# Reshaping a nanobody against a Streptomyces DUF7683 protein

The starting design was a 113-residue nanobody, modelled against the strands and neighbouring loops of a DUF7683 domain-containing protein from an unclassified Streptomyces. Every structure and binding effect here was computed, not measured.

Target: MIIYVVTEFDKATEELLSEVQLENPDGTELAQLFNEPLNTFVNSYPIGTKEAEALATRYGLKFDLTKNNYFLDPYSEGA

Starting nanobody: DVQLQASGGGSVQAGGSLRLSCVASQNVSSFDSLGWYRQVPGSQRERVALILNGRPYYAGSVEGRFTISRDNAKNSIYLQMNNLKPEDSAVYYCRARSGSAYWGQGTQVTVSS

Predicted starting complex, target first:
């Protein structure tokens, strides 16, 4: 099973501030948002303005792109 | 204030194994997120493995090779690293989060070819 986590880093300090798991994610839609095939959608992906708007609408997330960097991080559930 | 003490790093040849440990100063069951991150100089800190709501998760680059676990009785988090590759060389940091995030000191892992 794949989960998707939005990670938040402070731009100035590079400190990891938060980790928010997306509820009921659609992996195909997420891969399309980041212009990736689903079968290679396994890295850490920066969230820019366009991605942030889509994620805010779909998942109710809040972004402050002037202050923080955000990434969409897919994870595989382990055995 | 929560303290995390990481250990178990070292030098190993490719294909080898290491086990990292992280001891918390308070009960690890009180955190909603426990994890390991790694950093190579000049690069951003990279996620490795995460226990979230009691379930283990892995970055794709380590899936099948690394295992994260916890031992509530010992207030400890572990990372078992098998089939190590030179690209796994980094400083590894443990992390615990419940509202605020707490980090351990890094422990160096060096994998030689």
């Amino acid at each position: 099973m794949i989960i998707y986590v939005v990670t938040e880093f402070d731009k100035a300090t590079e400190e990891l501030l938060s980790e928010v798991q997306l509820e009921n994610p659609d992996g195909t839609e997420l891969a399309q948002l980041f212009n990736e095939p689903l079968n290679t959608f396994v890295n850490s992906y920066p969230i820019g303005t366009k991605e942030a708007e889509a994620l805010a609408t779909r998942y109710g997330l809040k972004f402050d792109l002037t202050k923080n960097n955000y990434f969409l991080d897919p994870y595989s559930e382990g055995a | 204030d929560v303290q995390l003490q990481a250990s178990g790093g070292g030098s190993v040849q490719a294909g080898g194994s290491l086990r990292l440990s992280c001891v918390a100063s308070q009960n690890v069951s009180s955190f909603d997120s426990l994890g390991w991150y790694r950093q190579v100089p000049g690069s951003q800190r990279e996620r490795v493995a995460l226990i979230l709501n009691g379930r283990p998760y892995y970055a794709g680059s380590v899936e099948g090779r690394f295992t994260i676990s916890r031992d509530n009785a010992k207030n400890s988090i572990y990372l078992q690293m098998n089939n190590l590759k030179p690209e796994d060389s980094a400083v590894y940091y443990c992390r615990a989060r419940s509202g605020s995030a707490y980090w351990g000191q890094g422990t160096q892992v060096t994998v030689s070819s």

With each chain numbered sequentially, the binder's CDR2 ran along target residues Tyr75 to Gly78, pairing backbone to backbone through Pro56 and Tyr58. Framework Arg47 formed a salt bridge with target Asp73. At a second patch, binder Ser33, Tyr37 and Arg95 converged on target Glu19, beside Leu16.

Each mutant was compared with the parent sequence, meaning the best design up to that point.

## Leu52Ala + Arg97Lys

Binder Leu52 rested against target Gln21, and Arg97 against Ser18. The model suggested that Leu52Ala + Arg97Lys hindered recognition of the target. No reliable pose emerged, and the two effects could not be separated.

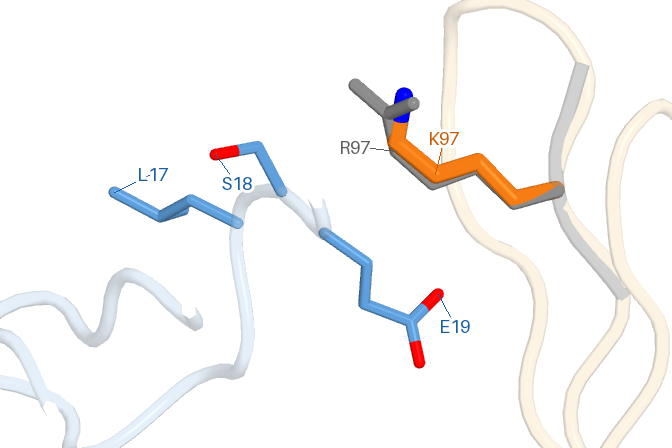
Arg97Lys near target Leu17, Ser18 and Glu19, overlaid on the parent's pose, with the old side chain gray, the new one orange and target residues blue. Here and below, any dashes link polar atoms that lie close in one sampled model; a bond that most other predictions lack is treated as absent in the text.

## Tyr57Glu

Binder Tyr57 lay against target Ile3, Tyr75 and Glu77. When Tyr57Glu was applied, predicted binding went down, and the placement became uncertain. A carboxylate probably suited neither the greasy surface nor the like charge of Glu77.

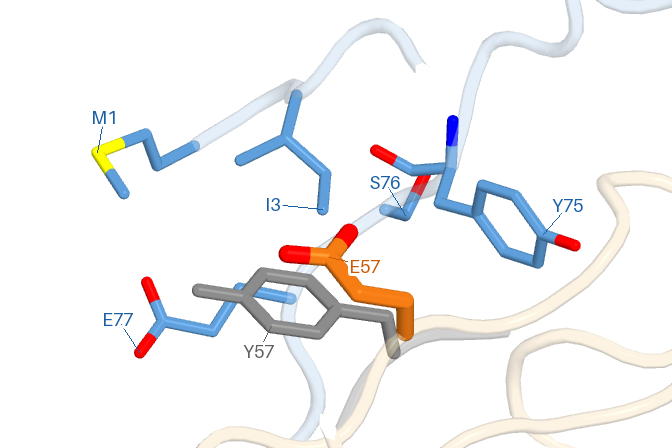
Tyr57Glu overlaid on the parent's pose, near target Ile3, Tyr75 and Glu77.

## Leu50Val + Leu52Gly + Arg95Ser

The binder's leucines touched target Tyr75 and Gln21 respectively, while Arg95 met Leu16 and paired with Glu19. Once all three were replaced, the modelled interaction was undermined, leaving no dependable pose. Shrinking them together may have removed too much contact surface.

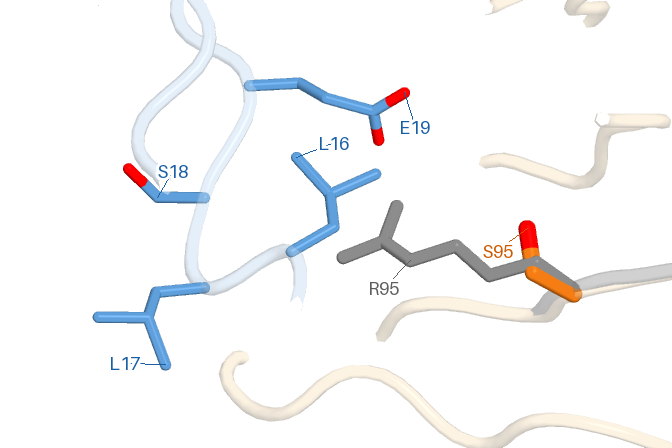
Arg95Ser overlaid on the parent's pose, near target Leu16 and Glu19.

## Tyr58Leu

Binder Tyr58 made a backbone hydrogen bond to target Ser76 and leaned on Gly78. Against the parent sequence, Tyr58Leu roughly tied on predicted affinity. Leucine kept both contacts, suggesting that the aromatic ring was dispensable.

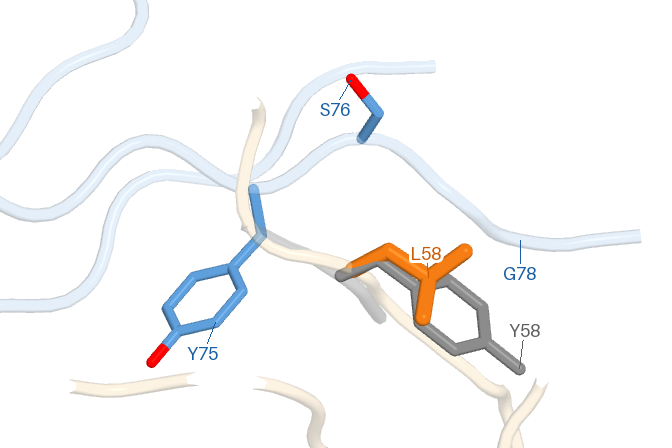
Tyr58Leu with target Tyr75, Ser76 and Gly78.

## Tyr57Arg + Arg97His

This mutant changed binder Tyr57, on target Ile3, Tyr75 and Glu77, and Arg97, on Ser18. Its predicted binding was worse than the parent's, with no trustworthy pose. Charge at 57 may again have been a poor match for Ile3 and Tyr75, although His97 could also have contributed.

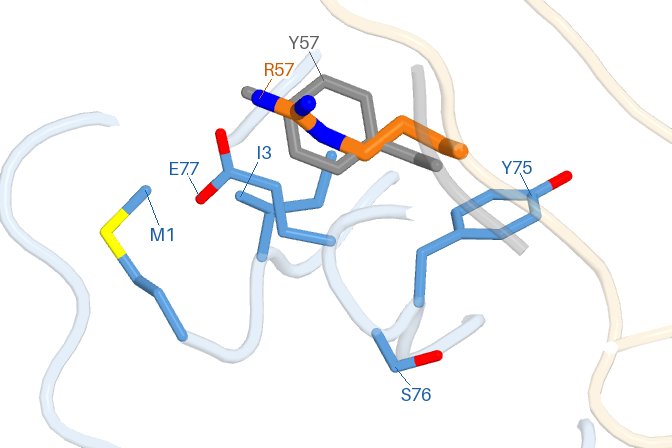
Tyr57Arg near target Ile3, Tyr75 and Glu77.

## Arg97Ser + Ala101Ser

In CDR3, Arg97 touched target Ser18 and Ala101 only grazed Leu16. The model suggested that Arg97Ser + Ala101Ser left recognition about unchanged. Ser97 had no consistent partner and Ser101 still just brushed Leu16, so the arginine's contact apparently mattered little.

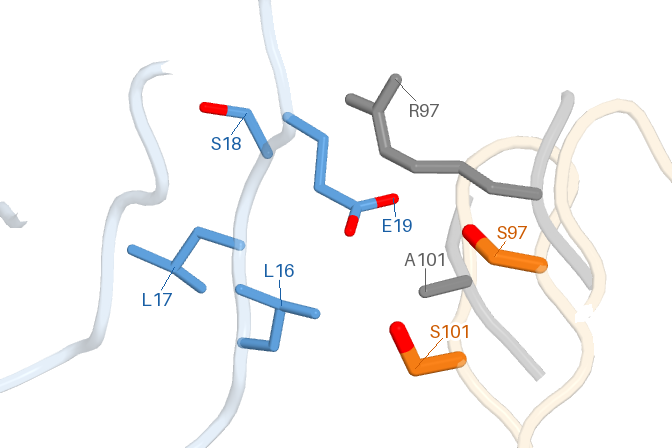
Arg97Ser + Ala101Ser near target Leu16, Ser18 and Glu19.

## Tyr58Asp

The parent's Tyr58 paired with the backbone of target Ser76 and covered Gly78. With Tyr58Asp, computed binding fell and the pose became unreliable. Aspartate is short, charged and a poor strand former, any of which could have disturbed the pairing.

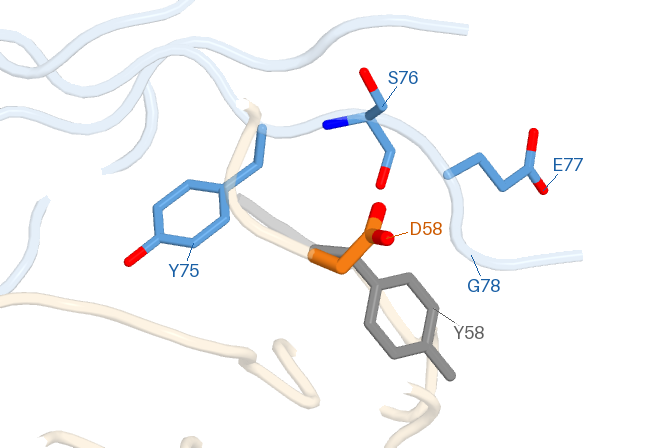
Tyr58Asp with target Tyr75 through Gly78.

## Tyr58His

Histidine offered a smaller, more polar ring at the same site by target Ser76 and Gly78. Once Tyr58His was made, the predicted interaction weakened, and the model could not settle on a pose. Given the leucine result, hydrophobicity seemed to count for more than having a ring.

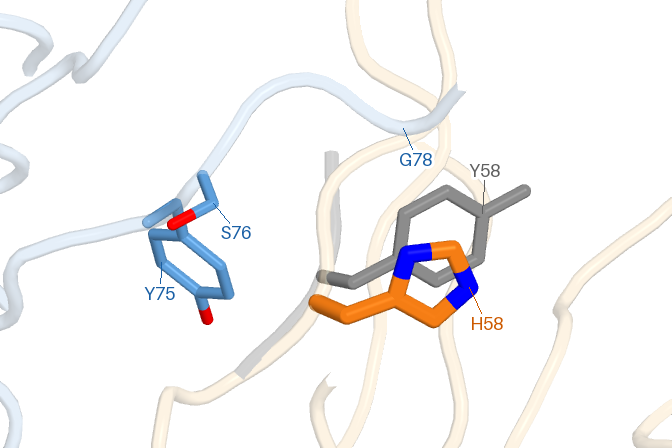
Tyr58His with target Tyr75, Ser76 and Gly78.

## Ser33Arg + Tyr58Ile

Binder Ser33 hydrogen-bonded to target Glu19, while Tyr58 sat on Ser76 and Gly78. Against the parent sequence, this mutant lost on predicted affinity and lacked a convincing placement. Arginine may have crowded the Glu19 site, or isoleucine's branching may have fitted badly.

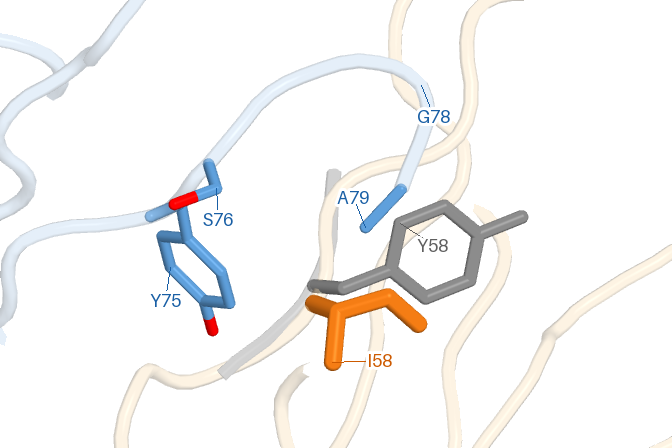
Tyr58Ile near target Ser76, Gly78 and Ala79.

## Leu50Arg + Tyr58Phe + Arg97Ile

Binder Leu50 contacted target Tyr75, Tyr58 met Ser76 and Gly78, and Arg97 touched Ser18. Predicted binding after these replacements was on par with the parent's. Arg50 kept Tyr75 and added a salt bridge to Glu19, Ile97 also reached Glu19, and Phe58 preserved the old contacts. Losses elsewhere, including Ser33's hydrogen bond to Glu19, may have offset the gains.

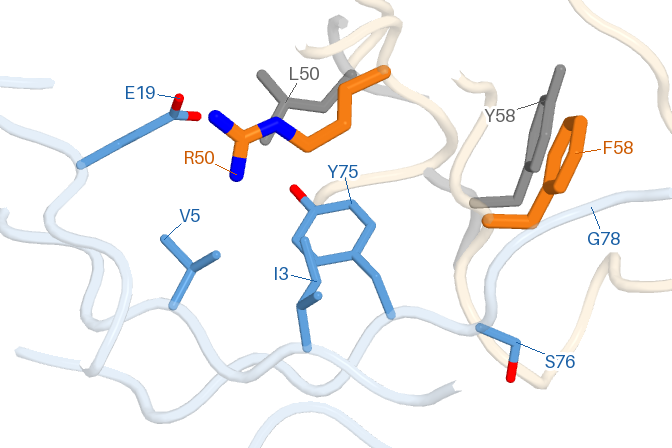
Tyr58Phe and Leu50Arg with target Glu19, Tyr75, Ser76 and Gly78.

## Tyr57Met + Ser100Asn + Ala101Tyr

Binder Tyr57 covered target Ile3, Tyr75 and Glu77, Ser100 had no steady partner, and Ala101 skimmed Leu16. The model suggested that this trio enhanced recognition, and it became the parent sequence.

Met57 kept the same three neighbours and Asn100 remained unengaged. Tyr101 spread across target Leu16, Ser18 and Glu19, hydrogen-bonding to the glutamate, while binder Ser33, Leu52 and Arg95 each lost a contact. Filling the space at 101 was a plausible source of the gain, but no mutant isolated it.

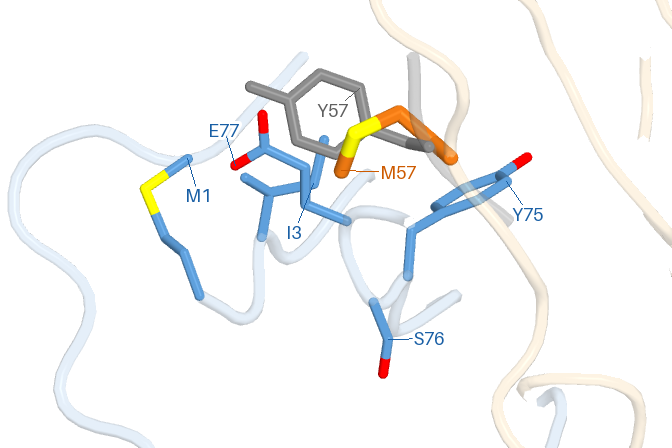
Tyr57Met with target Ile3, Tyr75 and Glu77.

## Tyr58Asp in the Tyr101 background

The new parent's Tyr58 still met target Ser76 and Gly78. When Tyr58Asp was applied here, predicted binding dropped sharply, with no credible pose. The recent changes evidently could not compensate for aspartate at this position.

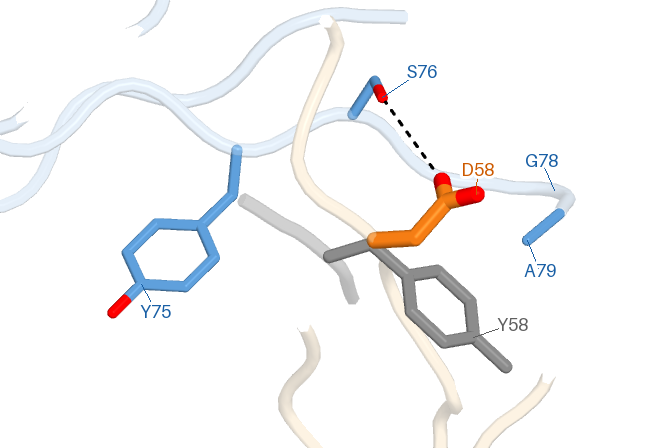
Tyr58Asp near target Ser76, Gly78 and Ala79.

## Tyr58Trp + Ala59Gln

Next to binder Tyr58 and its Ser76 and Gly78 contacts, Ala59 lightly touched target Pro74 and Tyr75. Once both were enlarged, the modelled interaction was severely undermined and the pose was left in doubt. Either side chain may have been too bulky beside the paired backbones.

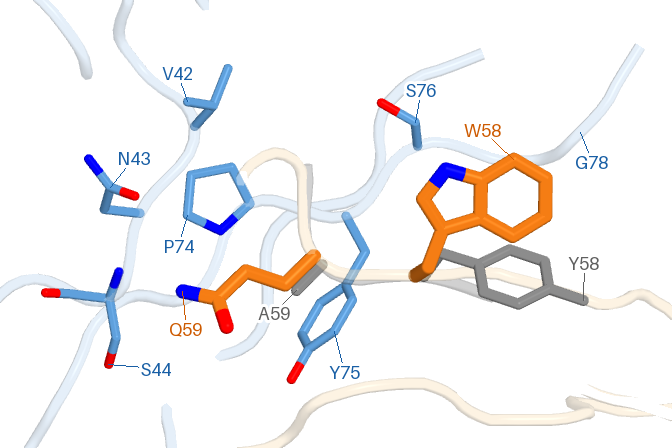
Tyr58Trp + Ala59Gln near target Pro74, Tyr75, Ser76 and Gly78.

## Tyr58Phe

This replacement removed only the hydroxyl from the binder residue facing target Ser76 and Gly78. Against the parent sequence, Tyr58Phe essentially tied on predicted affinity. Both contacts survived, so the hydroxyl appeared unnecessary.

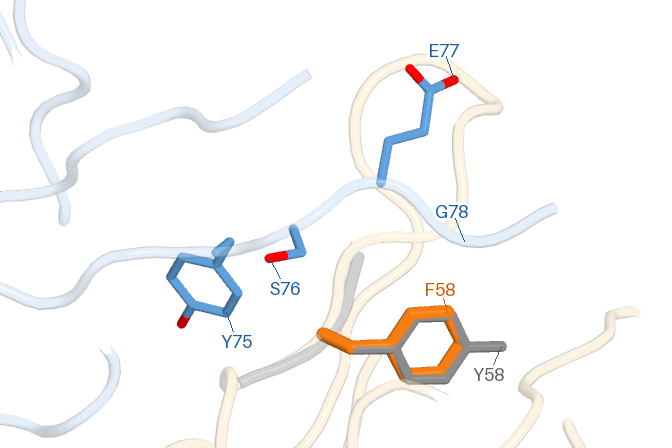
Tyr58Phe with target Tyr75 through Gly78.

## Pro56Lys

Binder Pro56 formed a backbone hydrogen bond with target Gly78. Predicted binding after Pro56Lys was far better than the parent's, and the mutant was carried forward.

Lys56 kept that bond and added packing on target Ala79. The pose shifted: binder Leu52 reached Val5, Arg55 reached Ile3, and Ser33 regained its bond to Glu19 as Tyr37 lost its own. Lysine formed no salt bridge, so release from proline's rigid backbone may have mattered more than charge.

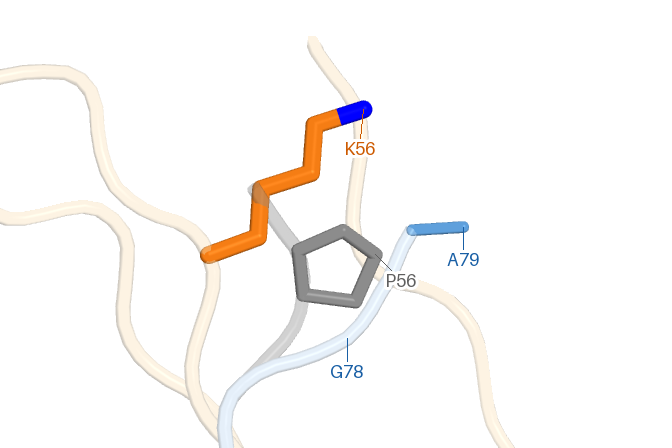
Pro56Lys with target Gly78 and Ala79.

## Leu52Ile

Binder Leu52 now nestled against target Val5 and Glu19. The model suggested that Leu52Ile hindered recognition. Ile52 made no lasting contact, and Ser33's bond to Glu19 disappeared. Branching closer to the backbone probably cost the reach that leucine provided.

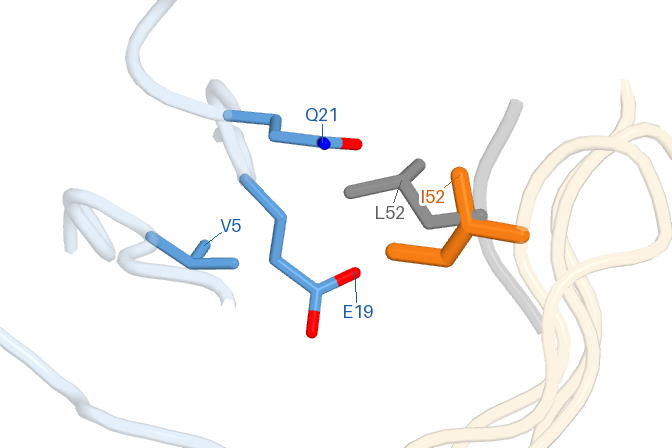
Leu52Ile near target Val5, Glu19 and Gln21.

## Leu50Phe + Arg55Lys + Tyr101Phe

Binder Leu50 touched target Glu19 and Tyr75, and Arg55 lay on Ile3 while pairing with Glu77. Tyr101 spanned Leu16 to Glu19, hydrogen-bonding to the glutamate's backbone and side chain. With these replacements applied, predicted binding went down.

In a shifted pose, Phe50 met Ile3 and Tyr75, Lys55 touched Met1 and Glu77 without a salt bridge, and Phe101 made only glancing contact. The missing hydroxyl may have loosened CDR3, though the other changes could share the blame.

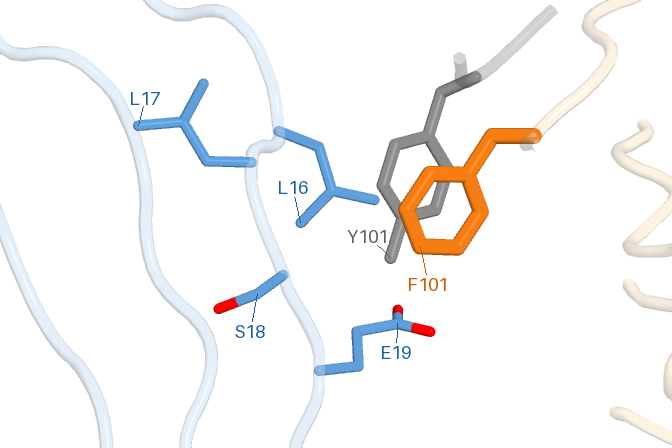
Tyr101Phe with target Leu16 through Glu19.

## Arg55Leu + Arg95Tyr

Each binder arginine combined packing with a salt bridge: Arg55 with target Ile3 and Glu77, Arg95 with Leu16 and Glu19. Once both were replaced, the predicted interaction was greatly strengthened, and this mutant was kept.

Leu55 stayed on Ile3. Tyr95 lay against Leu16 and Glu19 and hydrogen-bonded to the latter, while binder Trp103 gained contact with Leu16. Closer packing may have outweighed two salt bridges, which often contribute little when exposed to water. Neither replacement was tested alone.

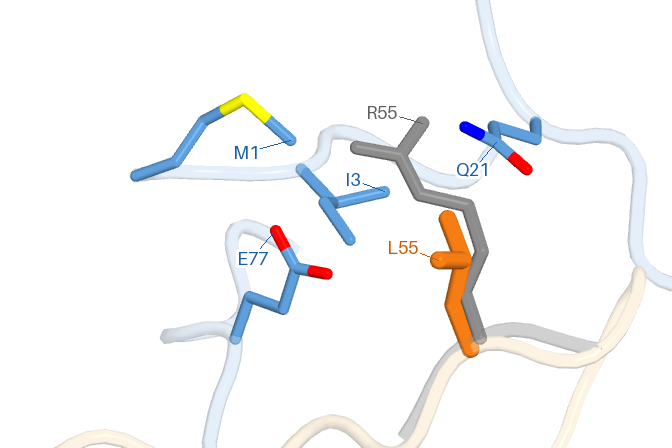
Arg55Leu near target Met1, Ile3, Gln21 and Glu77.

## What this target wants from a binder

The best design carried Arg55Leu + Pro56Lys + Tyr57Met + Arg95Tyr + Ser100Asn + Ala101Tyr. It had a confidently modelled interface and was predicted to bind far better than the start.

Final nanobody: DVQLQASGGGSVQAGGSLRLSCVASQNVSSFDSLGWYRQVPGSQRERVALILNGLKMYAGSVEGRFTISRDNAKNSIYLQMNNLKPEDSAVYYCYARSGNYYWGQGTQVTVSS

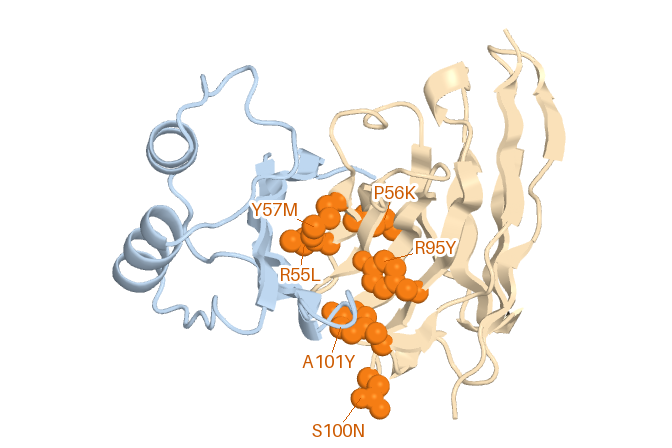
The final complex, with the target pale blue, the binder pale orange and side chains that differ from the start as orange spheres.

The predictions favored a CDR2 whose backbone paired with target Ser76 and Gly78, with lysine preferred over proline at binder position 56. Position 58 accepted tyrosine, phenylalanine or leucine. Uncharged, hydrophobic side chains at 55 and 57 suited target Ile3 and Tyr75, and leucine at 52 did better than isoleucine.

Around target Leu16 and Glu19, the favored designs had tyrosines at binder positions 95 and 101, supplying both packing and hydrogen bonds. Binder Arg47 held target Asp73 and nearby backbone, though it was never varied, while 97 and 100 appeared to contribute little.

The predictions argued against glutamate at 57 and aspartate or histidine at 58. More tentatively, because these came in combinations, they disfavored arginine at 33 or 57, shrinking 50, 52 and 95 together, enlarging 58 and 59 together, and removing the hydroxyl from Tyr101.